Biochemist: The target is a DUF4440 domain-containing protein from Bacteroidota.

Target sequence: MKKVLKLLLVFLILISTEAHTQTKSKEIMEADKIAIEKSQILAVTRQFTKLMIDRDITGLNKIVDLNFTLTHITGYVQSKEEWFSEIDKESMKYYSYEEVKTAVTIDGDKAIFTGQNLLDARIWGTRNNWRLQQTMNLEKRNGNWIILKSVASVF

Starting minibinder: SDDDEELIKEFQKGFGQAFQDAQRRLEDDDDDDDEEERKRILEKLTRAFRRAFKILKRAIKKK

The predicted pose of the binder on its target:
């Protein structure tokens, strides 16, 4: 009787240890998934900024939604086509940027990115080092993060 | 209309110049080390221009 109880207790300890290990493994895998997705979102938002600076309209069109909009800090909303035209005509010309802070929030296949940048740009005749926060809504489609809109604010 | 679009662009240009002037004055003042106060001043300027832009859009639509 006492020997059987000892074996049962050892068995219960082994089962508990295995269950705890499996729970930790799942938590680590979920954290790794989130970190990978955050890295992917940061990569596409940085690509967006590089493509703006390079005036690569074709590249921009591949990573934004069909109905993408850009909202300026005054509240002026531009369609994708209007904004692309202004890049092409250099009425909005982007020279460089310095990333100050970024944040990413993920909820399933949706995400919100905020980026605070010092952006060297000439915007309708005024060249300045603009302190701008971009808030972007993203959606995951076929394994790729697509940018739905970008809203500028002051930081 | 083309006239309305030009009016909007002149408004945006005016904002850009005002924002640049304010930003330069705040950066040149070494006594203003408070980043939060600098942010607050620029946000207040931006809010004023957002209100003015709404008024401009309404005026355009009424023509």
């Amino acid at each position: 009787m006492k020997k059987v109880l000892k074996l049962l207790l050892v068995f219960l300890i082994l089962i508990s240890t295995e269950a705890h290990t499996q729970t930790k493994s799942k938590e680590i895998m979920e954290a790794d998934k989130i970190a990978i997705e955050k890295s992917q979102i940061l990569a596409v938002t940085r690509q967006f900024t590089k493509l703006m600076i390079d005036r690569d309209i074709t590249g921009l069109n591949k990573i934004v939604d069909l109905n993408f909009t850009l909202t300026h800090i005054t509240g002026y909303v531009q369609s994708k086509e209007e904004w692309f035209s202004e890049i092409d005509k250099e009425s909005m010309k982007y020279y460089s940027y310095e990333e100050v802070k970024t944040a990413v929030t993920i909820d399933g296949d949706k995400a919100i990115f905020t980026g605070q940048n010092l952006l060297d740009a000439r915007i309708w005749g005024t060249r300045n080092n603009w302190r701008l926060q971009q808030t972007m809504n993203l959606e995951k489609r076929n394994g790729n993060w697509i940018i739905l809109k970008s809203v500028a604010s002051v930081f | 209309s083309d006239d309305d679009e030009e009016l909007i662009k002149e408004f945006q240009k005016g904002f850009g110049q005002a924002f640049q002037d304010a930003q330069r004055r705040l950066e040149d003042d070494d006594d203003d080390d408070d980043e939060e106060e600098r942010k607050r001043i620029l946000e207040k300027l931006t809010r004023a221009f957002r209100r003015a832009f709404k008024i401009l859009k309404r005026a355009i639509k009424k023509k």

Every structure and outcome here reflects how a prediction model sees the interface, and none comes from a laboratory measurement.

What does the replacement E43K do in the binder's second helix?

Structural biologist: Glu43 rests against the target's Val154. Lysine there brings a large predicted loss, and the variant cannot be placed on the target with confidence. Charge reversal may contribute, but a contact with valine does not explain it.

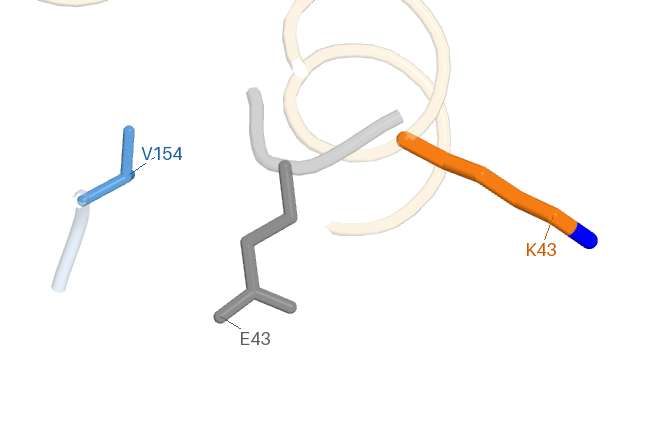
E43K is overlaid on the parent's pose near target Val154, with the old side chain gray, the new one orange and the target blue. In every panel, a dashed line is a polar contact in that particular model; the text counts only contacts that most of the models share.

Biochemist: What about L42R, next door?

Structural biologist: Leu42 only grazes the target's Val154. Arginine is predicted to be strongly deleterious, leaving no reliable binding arrangement. Perhaps leucine helps the binder's helices pack together, a job that suits a charged side chain poorly.

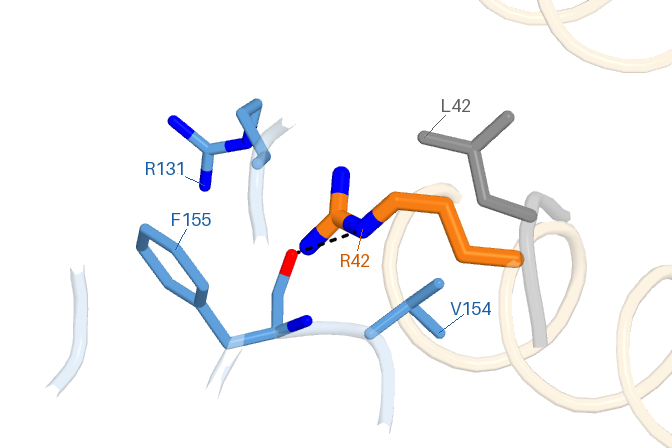
L42R is shown with target Arg131, Val154 and Phe155.

Biochemist: How does G16Q fare in the first helix?

Structural biologist: Gly16 lies just within reach of the target's Thr126 and Trp130. The predicted loss is large, and the complex becomes uncertain. A flexible, polar amide may be a poor match for this partly aromatic patch.

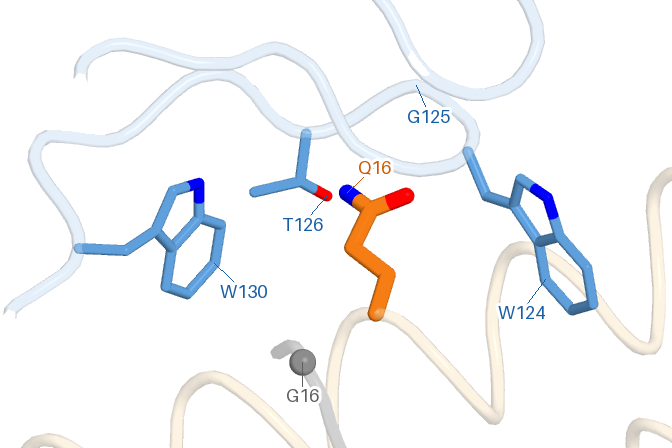
G16Q appears beside target Trp124, Gly125, Thr126 and Trp130.

Biochemist: And Q12K, a turn earlier?

Structural biologist: Gln12 hydrogen-bonds to the target's Thr74 and packs against that residue, Tyr76 and Trp124. This replacement is predicted to be deleterious. Lysine keeps only the Trp124 contact, and binder Ile8 loses its packing with target Tyr76. The amide probably supplies a hydrogen-bond geometry that lysine cannot reproduce.

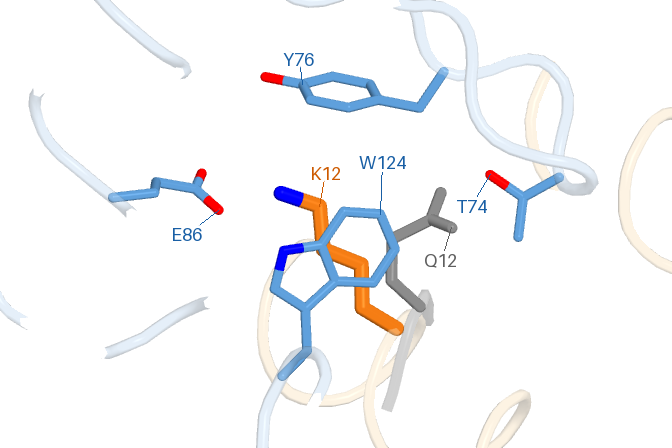
Q12K is drawn among target Thr74, Tyr76, Glu86 and Trp124.

Biochemist: What happens with K39N?

Structural biologist: Lys39, in the second helix, lies against the target's Phe155. Asparagine produces a large predicted loss, with no dependable placement of the binder. Lysine's long hydrocarbon stem may cover the ring in a way that a short, polar side chain cannot.

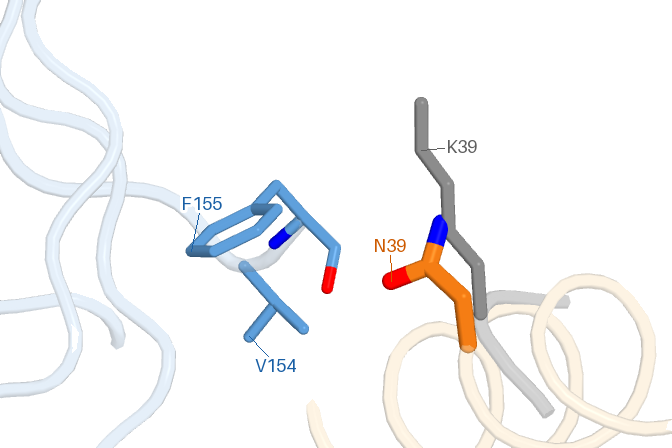
K39N is shown near target Val154 and Phe155.

Biochemist: Farther along that helix, what does F53M do?

Structural biologist: Phe53 sits against the target's Gly75 and Tyr76. Methionine gives a predicted loss. It only brushes target Thr74 and Tyr76, although binder Arg50 adds packing with target Ile73. A broad, rigid ring seems to suit this surface better.

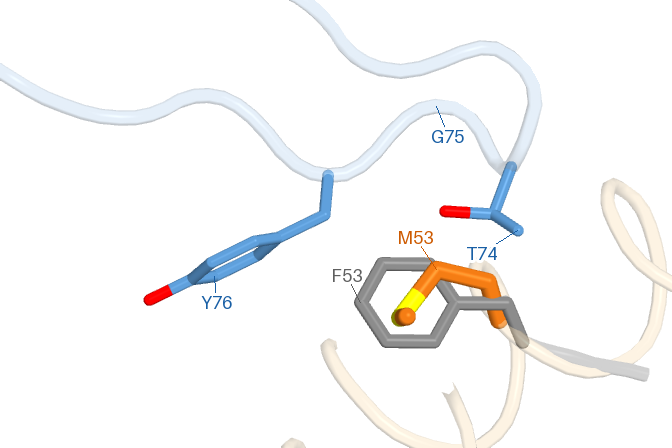
F53M appears with target Thr74, Gly75 and Tyr76.

Biochemist: How about E43R?

Structural biologist: The parent is still the starting design, with Glu43 against target Val154. Arginine is predicted to be strongly deleterious, and no convincing complex emerges. This parent seems sensitive to positive charge here, though its contacts do not reveal why.

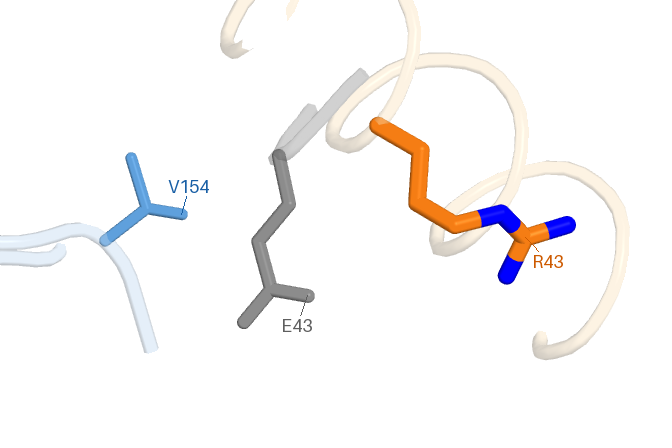
E43R is overlaid on the parent's pose beside target Val154.

Biochemist: What comes of T46Y?

Structural biologist: Thr46, midway along the second helix, contacts the target's Ile73. The result is a large predicted loss, with the binder's position unresolved. Tyrosine is probably too bulky for the space.

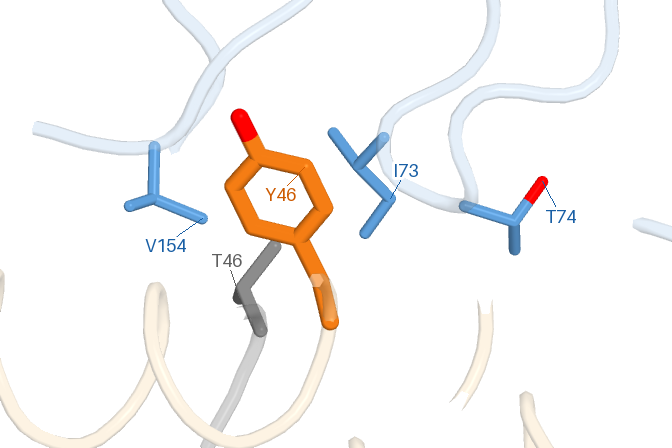
T46Y is drawn with target Ile73, Thr74 and Val154.

Biochemist: And T46V at the same position?

Structural biologist: Again the replacement removes the threonine touching target Ile73. It yields a predicted gain, so this variant becomes the parent. Val46 contacts both Ile73 and Val154 on the target, while binder Arg38 gains packing with target Arg131 and a hydrogen bond to the backbone of Phe155. Valine keeps threonine's branched shape but trades its hydroxyl for a methyl, which likely suits these nonpolar neighbors.

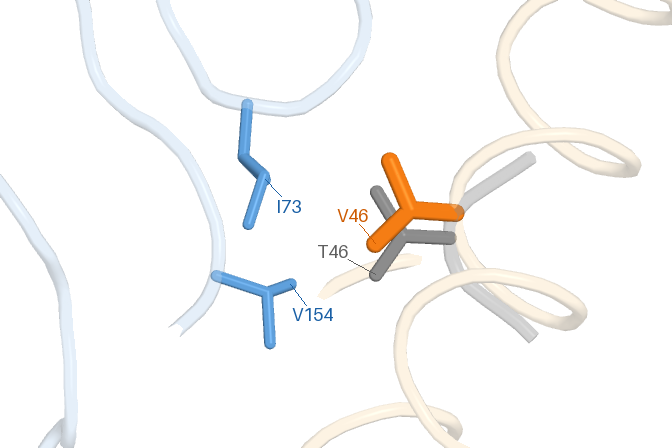
T46V is shown beside target Ile73 and Val154.

Biochemist: From that parent, what does V46I do?

Structural biologist: Val46 touches the target's Ile73 and Val154. Isoleucine is predicted to be deleterious. It keeps both contacts; elsewhere, binder Gln23 gains a hydrogen bond to target Asn128 and binder Lys9 loses packing with target Tyr76. The local contacts do not explain the loss, though extra bulk might nudge the helices.

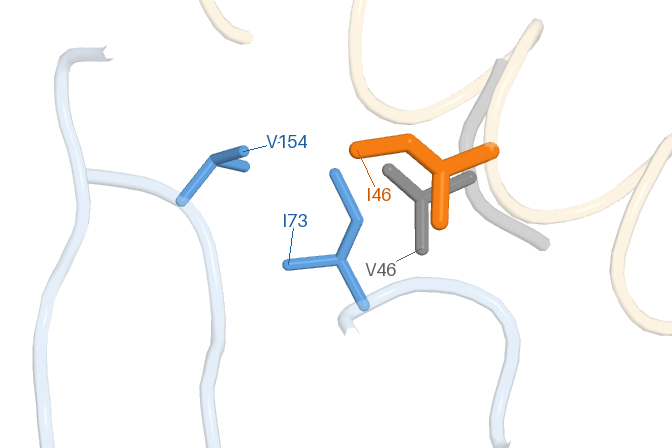
V46I appears next to target Ile73 and Val154.

Biochemist: What does E43K do with Val46 in place?

Structural biologist: Glu43 still leans on target Val154. This time lysine is predicted to be neutral, and it is not carried forward. Lys43 packs against target Phe155, and binder Gln23 gains a hydrogen bond to target Asn128. Binder Arg38 leaves the like-charged target Arg131 as binder Lys39 approaches it. Val46 may steady the interface enough to tolerate the reversal, so a replacement's effect can depend on its parent.

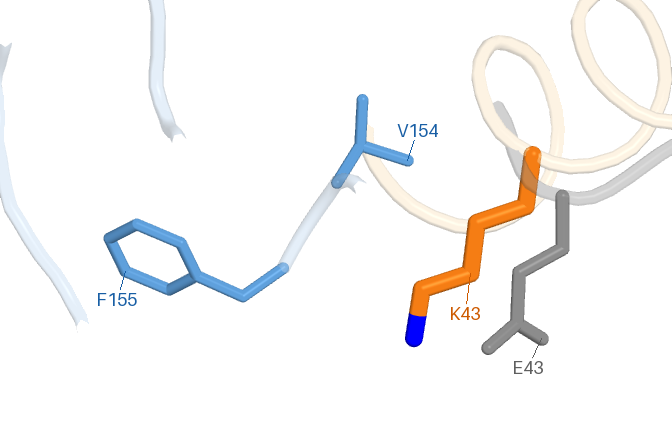
E43K is drawn with target Val154 and Phe155.

Biochemist: Back in the first helix, how does F19W turn out?

Structural biologist: In this parent, Phe19 packs against the target's Trp130. Tryptophan causes a large predicted loss. Yet it reaches target Ile73, Asn128, Trp130, Arg131 and Val154, and new hydrogen bonds appear elsewhere. Meanwhile, binder Gln20 loses packing with target Thr126 and Asn128, as does binder Lys9 with target Tyr76. The larger ring may distort the fit, and more contacts need not mean a better design.

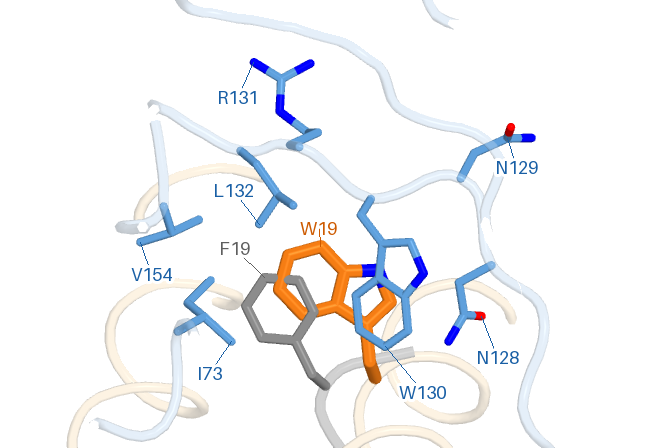
F19W is shown among target Ile73, Asn128, Trp130, Arg131 and Val154.

Biochemist: What about K13R?

Structural biologist: Lys13 makes only glancing contact with the target's Trp124 and Thr126. The prediction is essentially unchanged, so lysine stays. Arginine does settle against Trp124, but exchanging one long, positive side chain for another apparently adds little.

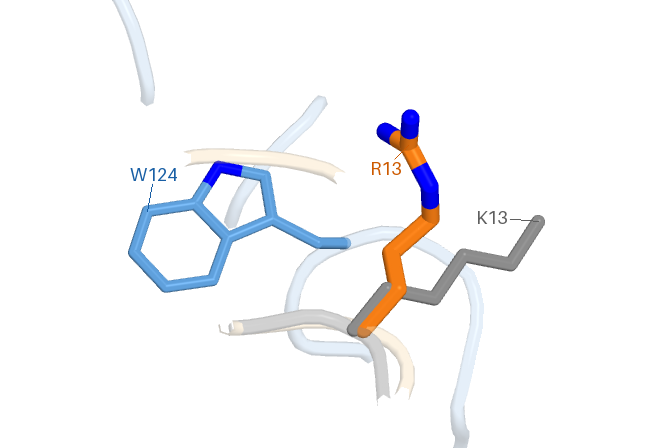
K13R appears beside target Trp124.

Biochemist: In the second helix, what follows from R50D?

Structural biologist: Arg50 hydrogen-bonds to the backbone of target Ile73 and lies against Thr74. Aspartate is predicted to be strongly deleterious, with no trustworthy arrangement of the pair. It reverses the charge and is probably too short to preserve either contact.

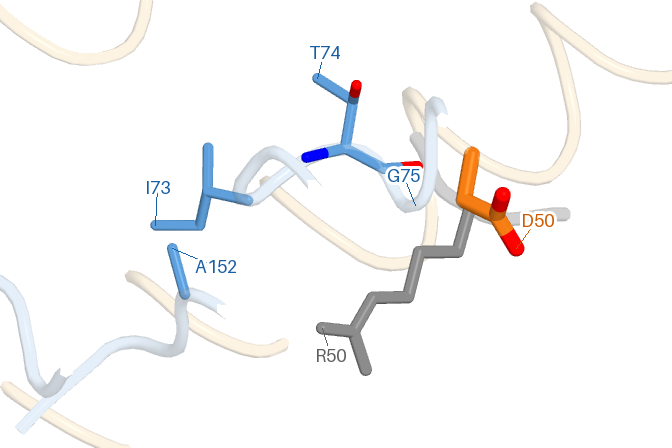
R50D is drawn with target Ile73, Thr74, Gly75 and Ala152.

Biochemist: And R50K?

Structural biologist: The same arginine, bonded to the target's Ile73 backbone and touching Thr74, gives way to lysine. That is predicted to be neutral, and the parent keeps Arg50. Lysine retains the Thr74 packing without the hydrogen bond, suggesting that length and perhaps positive charge matter more than the bond.

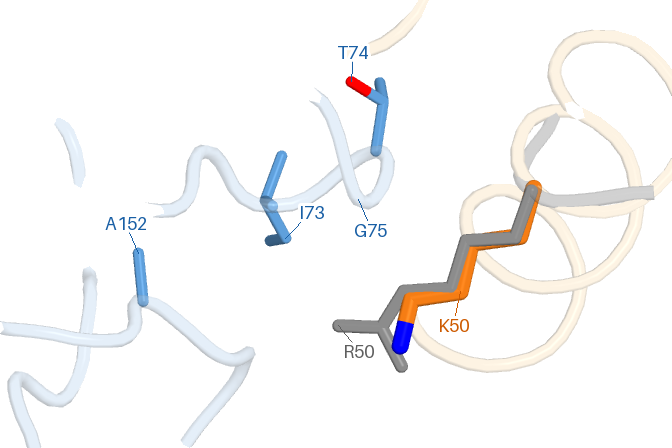
R50K is shown near target Ile73, Thr74, Gly75 and Ala152.

Biochemist: What does G16Y do?

Structural biologist: Gly16 scarcely meets the target's Thr126 and Trp130. Tyrosine is predicted to be beneficial, and it joins Val46 in the new parent. It hydrogen-bonds to target His72 and packs against His72, Ile123, Trp124 and Trp130. Binder Lys13, Gln20 and Arg24 also gain contacts, although binder Val46 and Phe53 lose packing with target Val154 and Gly75, respectively. The site evidently has room, and a rigid ring with a polar tip probably fills it in a way that glutamine cannot.

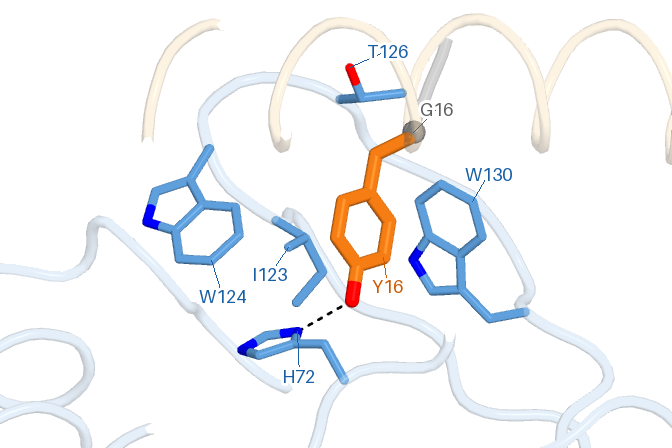
G16Y appears among target His72, Ile123, Trp124, Thr126 and Trp130.

Biochemist: How does F53L compare with that parent?

Structural biologist: Phe53 now rests on the target's Tyr76. Leucine brings a predicted loss, despite packing against both Thr74 and Tyr76 on the target. Together with the methionine variant, this suggests a preference for an aromatic ring over other hydrophobic side chains.

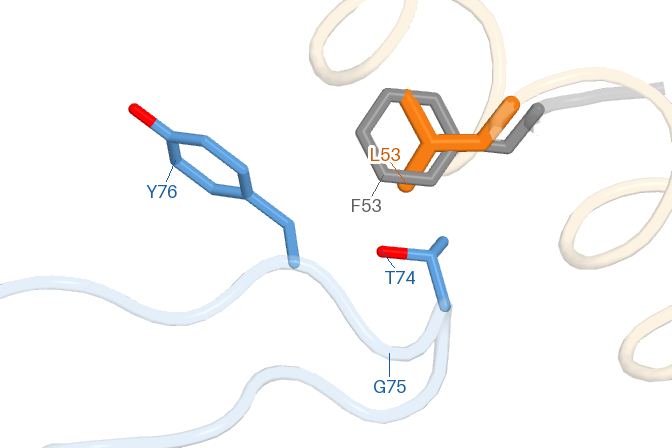
F53L is drawn beside target Thr74, Gly75 and Tyr76.

Biochemist: And Q20A, in the first helix?

Structural biologist: Gln20 contacts the target's Thr126, Asn128 and Trp130 and hydrogen-bonds to its Arg127 backbone. No real change is predicted, and glutamine stays. Alanine still touches Asn128 and Trp130, so the amide's extra contacts seem dispensable in this parent.

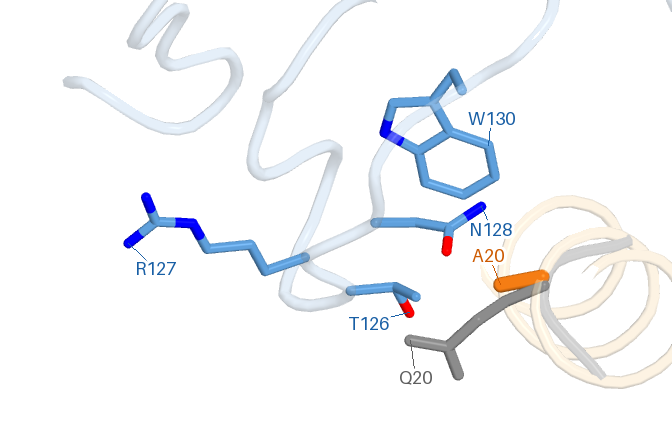
Q20A is shown with target Thr126, Arg127, Asn128 and Trp130.

Biochemist: Which design comes out best overall?

Structural biologist: The one carrying T46V and G16Y. It shows a large predicted gain over the start, and its interface is modelled with confidence.

Final sequence: SDDDEELIKEFQKGFYQAFQDAQRRLEDDDDDDDEEERKRILEKLVRAFRRAFKILKRAIKKK

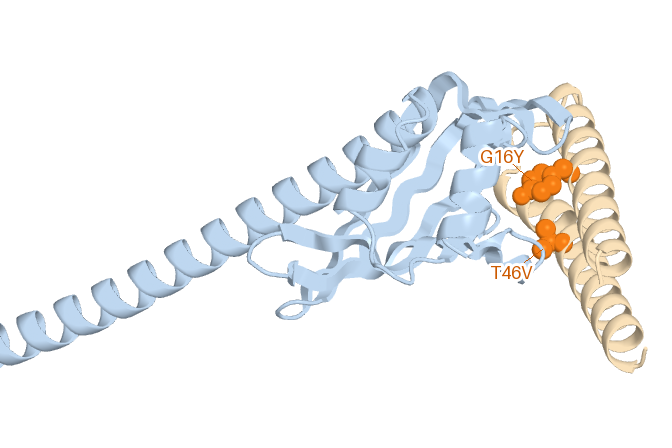
The whole final complex has the target in pale blue and the binder in pale orange, with the side chains from T46V and G16Y as orange spheres.

Biochemist: So what does this target want from a binder?

Structural biologist: The predictions favor two helices covering the target's nonpolar and aromatic surface around Ile73, Tyr76, Trp124, Trp130 and Val154. On the binder's first helix, they favor tyrosine at 16, reaching target His72, glutamine at 12, bonding to target Thr74, and phenylalanine at 19. On the second, they favor a small, nonpolar valine at 46, an aromatic ring at 53, leucine at 42, lysine at 39 and a long, positive side chain at 50.

Modelled salt bridges also join binder Lys9 to target Glu82 and Glu86, and binder Glu35 to target Arg131, though no variant tests them. The binder tolerates arginine at 13 and alanine at 20, while lysine at 43 is tolerated only in the parent carrying Val46.

The predictions disfavor extra bulk at binder positions 19 and 46, glutamine at 16, lysine at 12, arginine at 42, short polar side chains at 39 and 50, and losing the ring at 53. Above all, they favor side chains whose size and shape match the local surface, even over alternatives that touch more of it.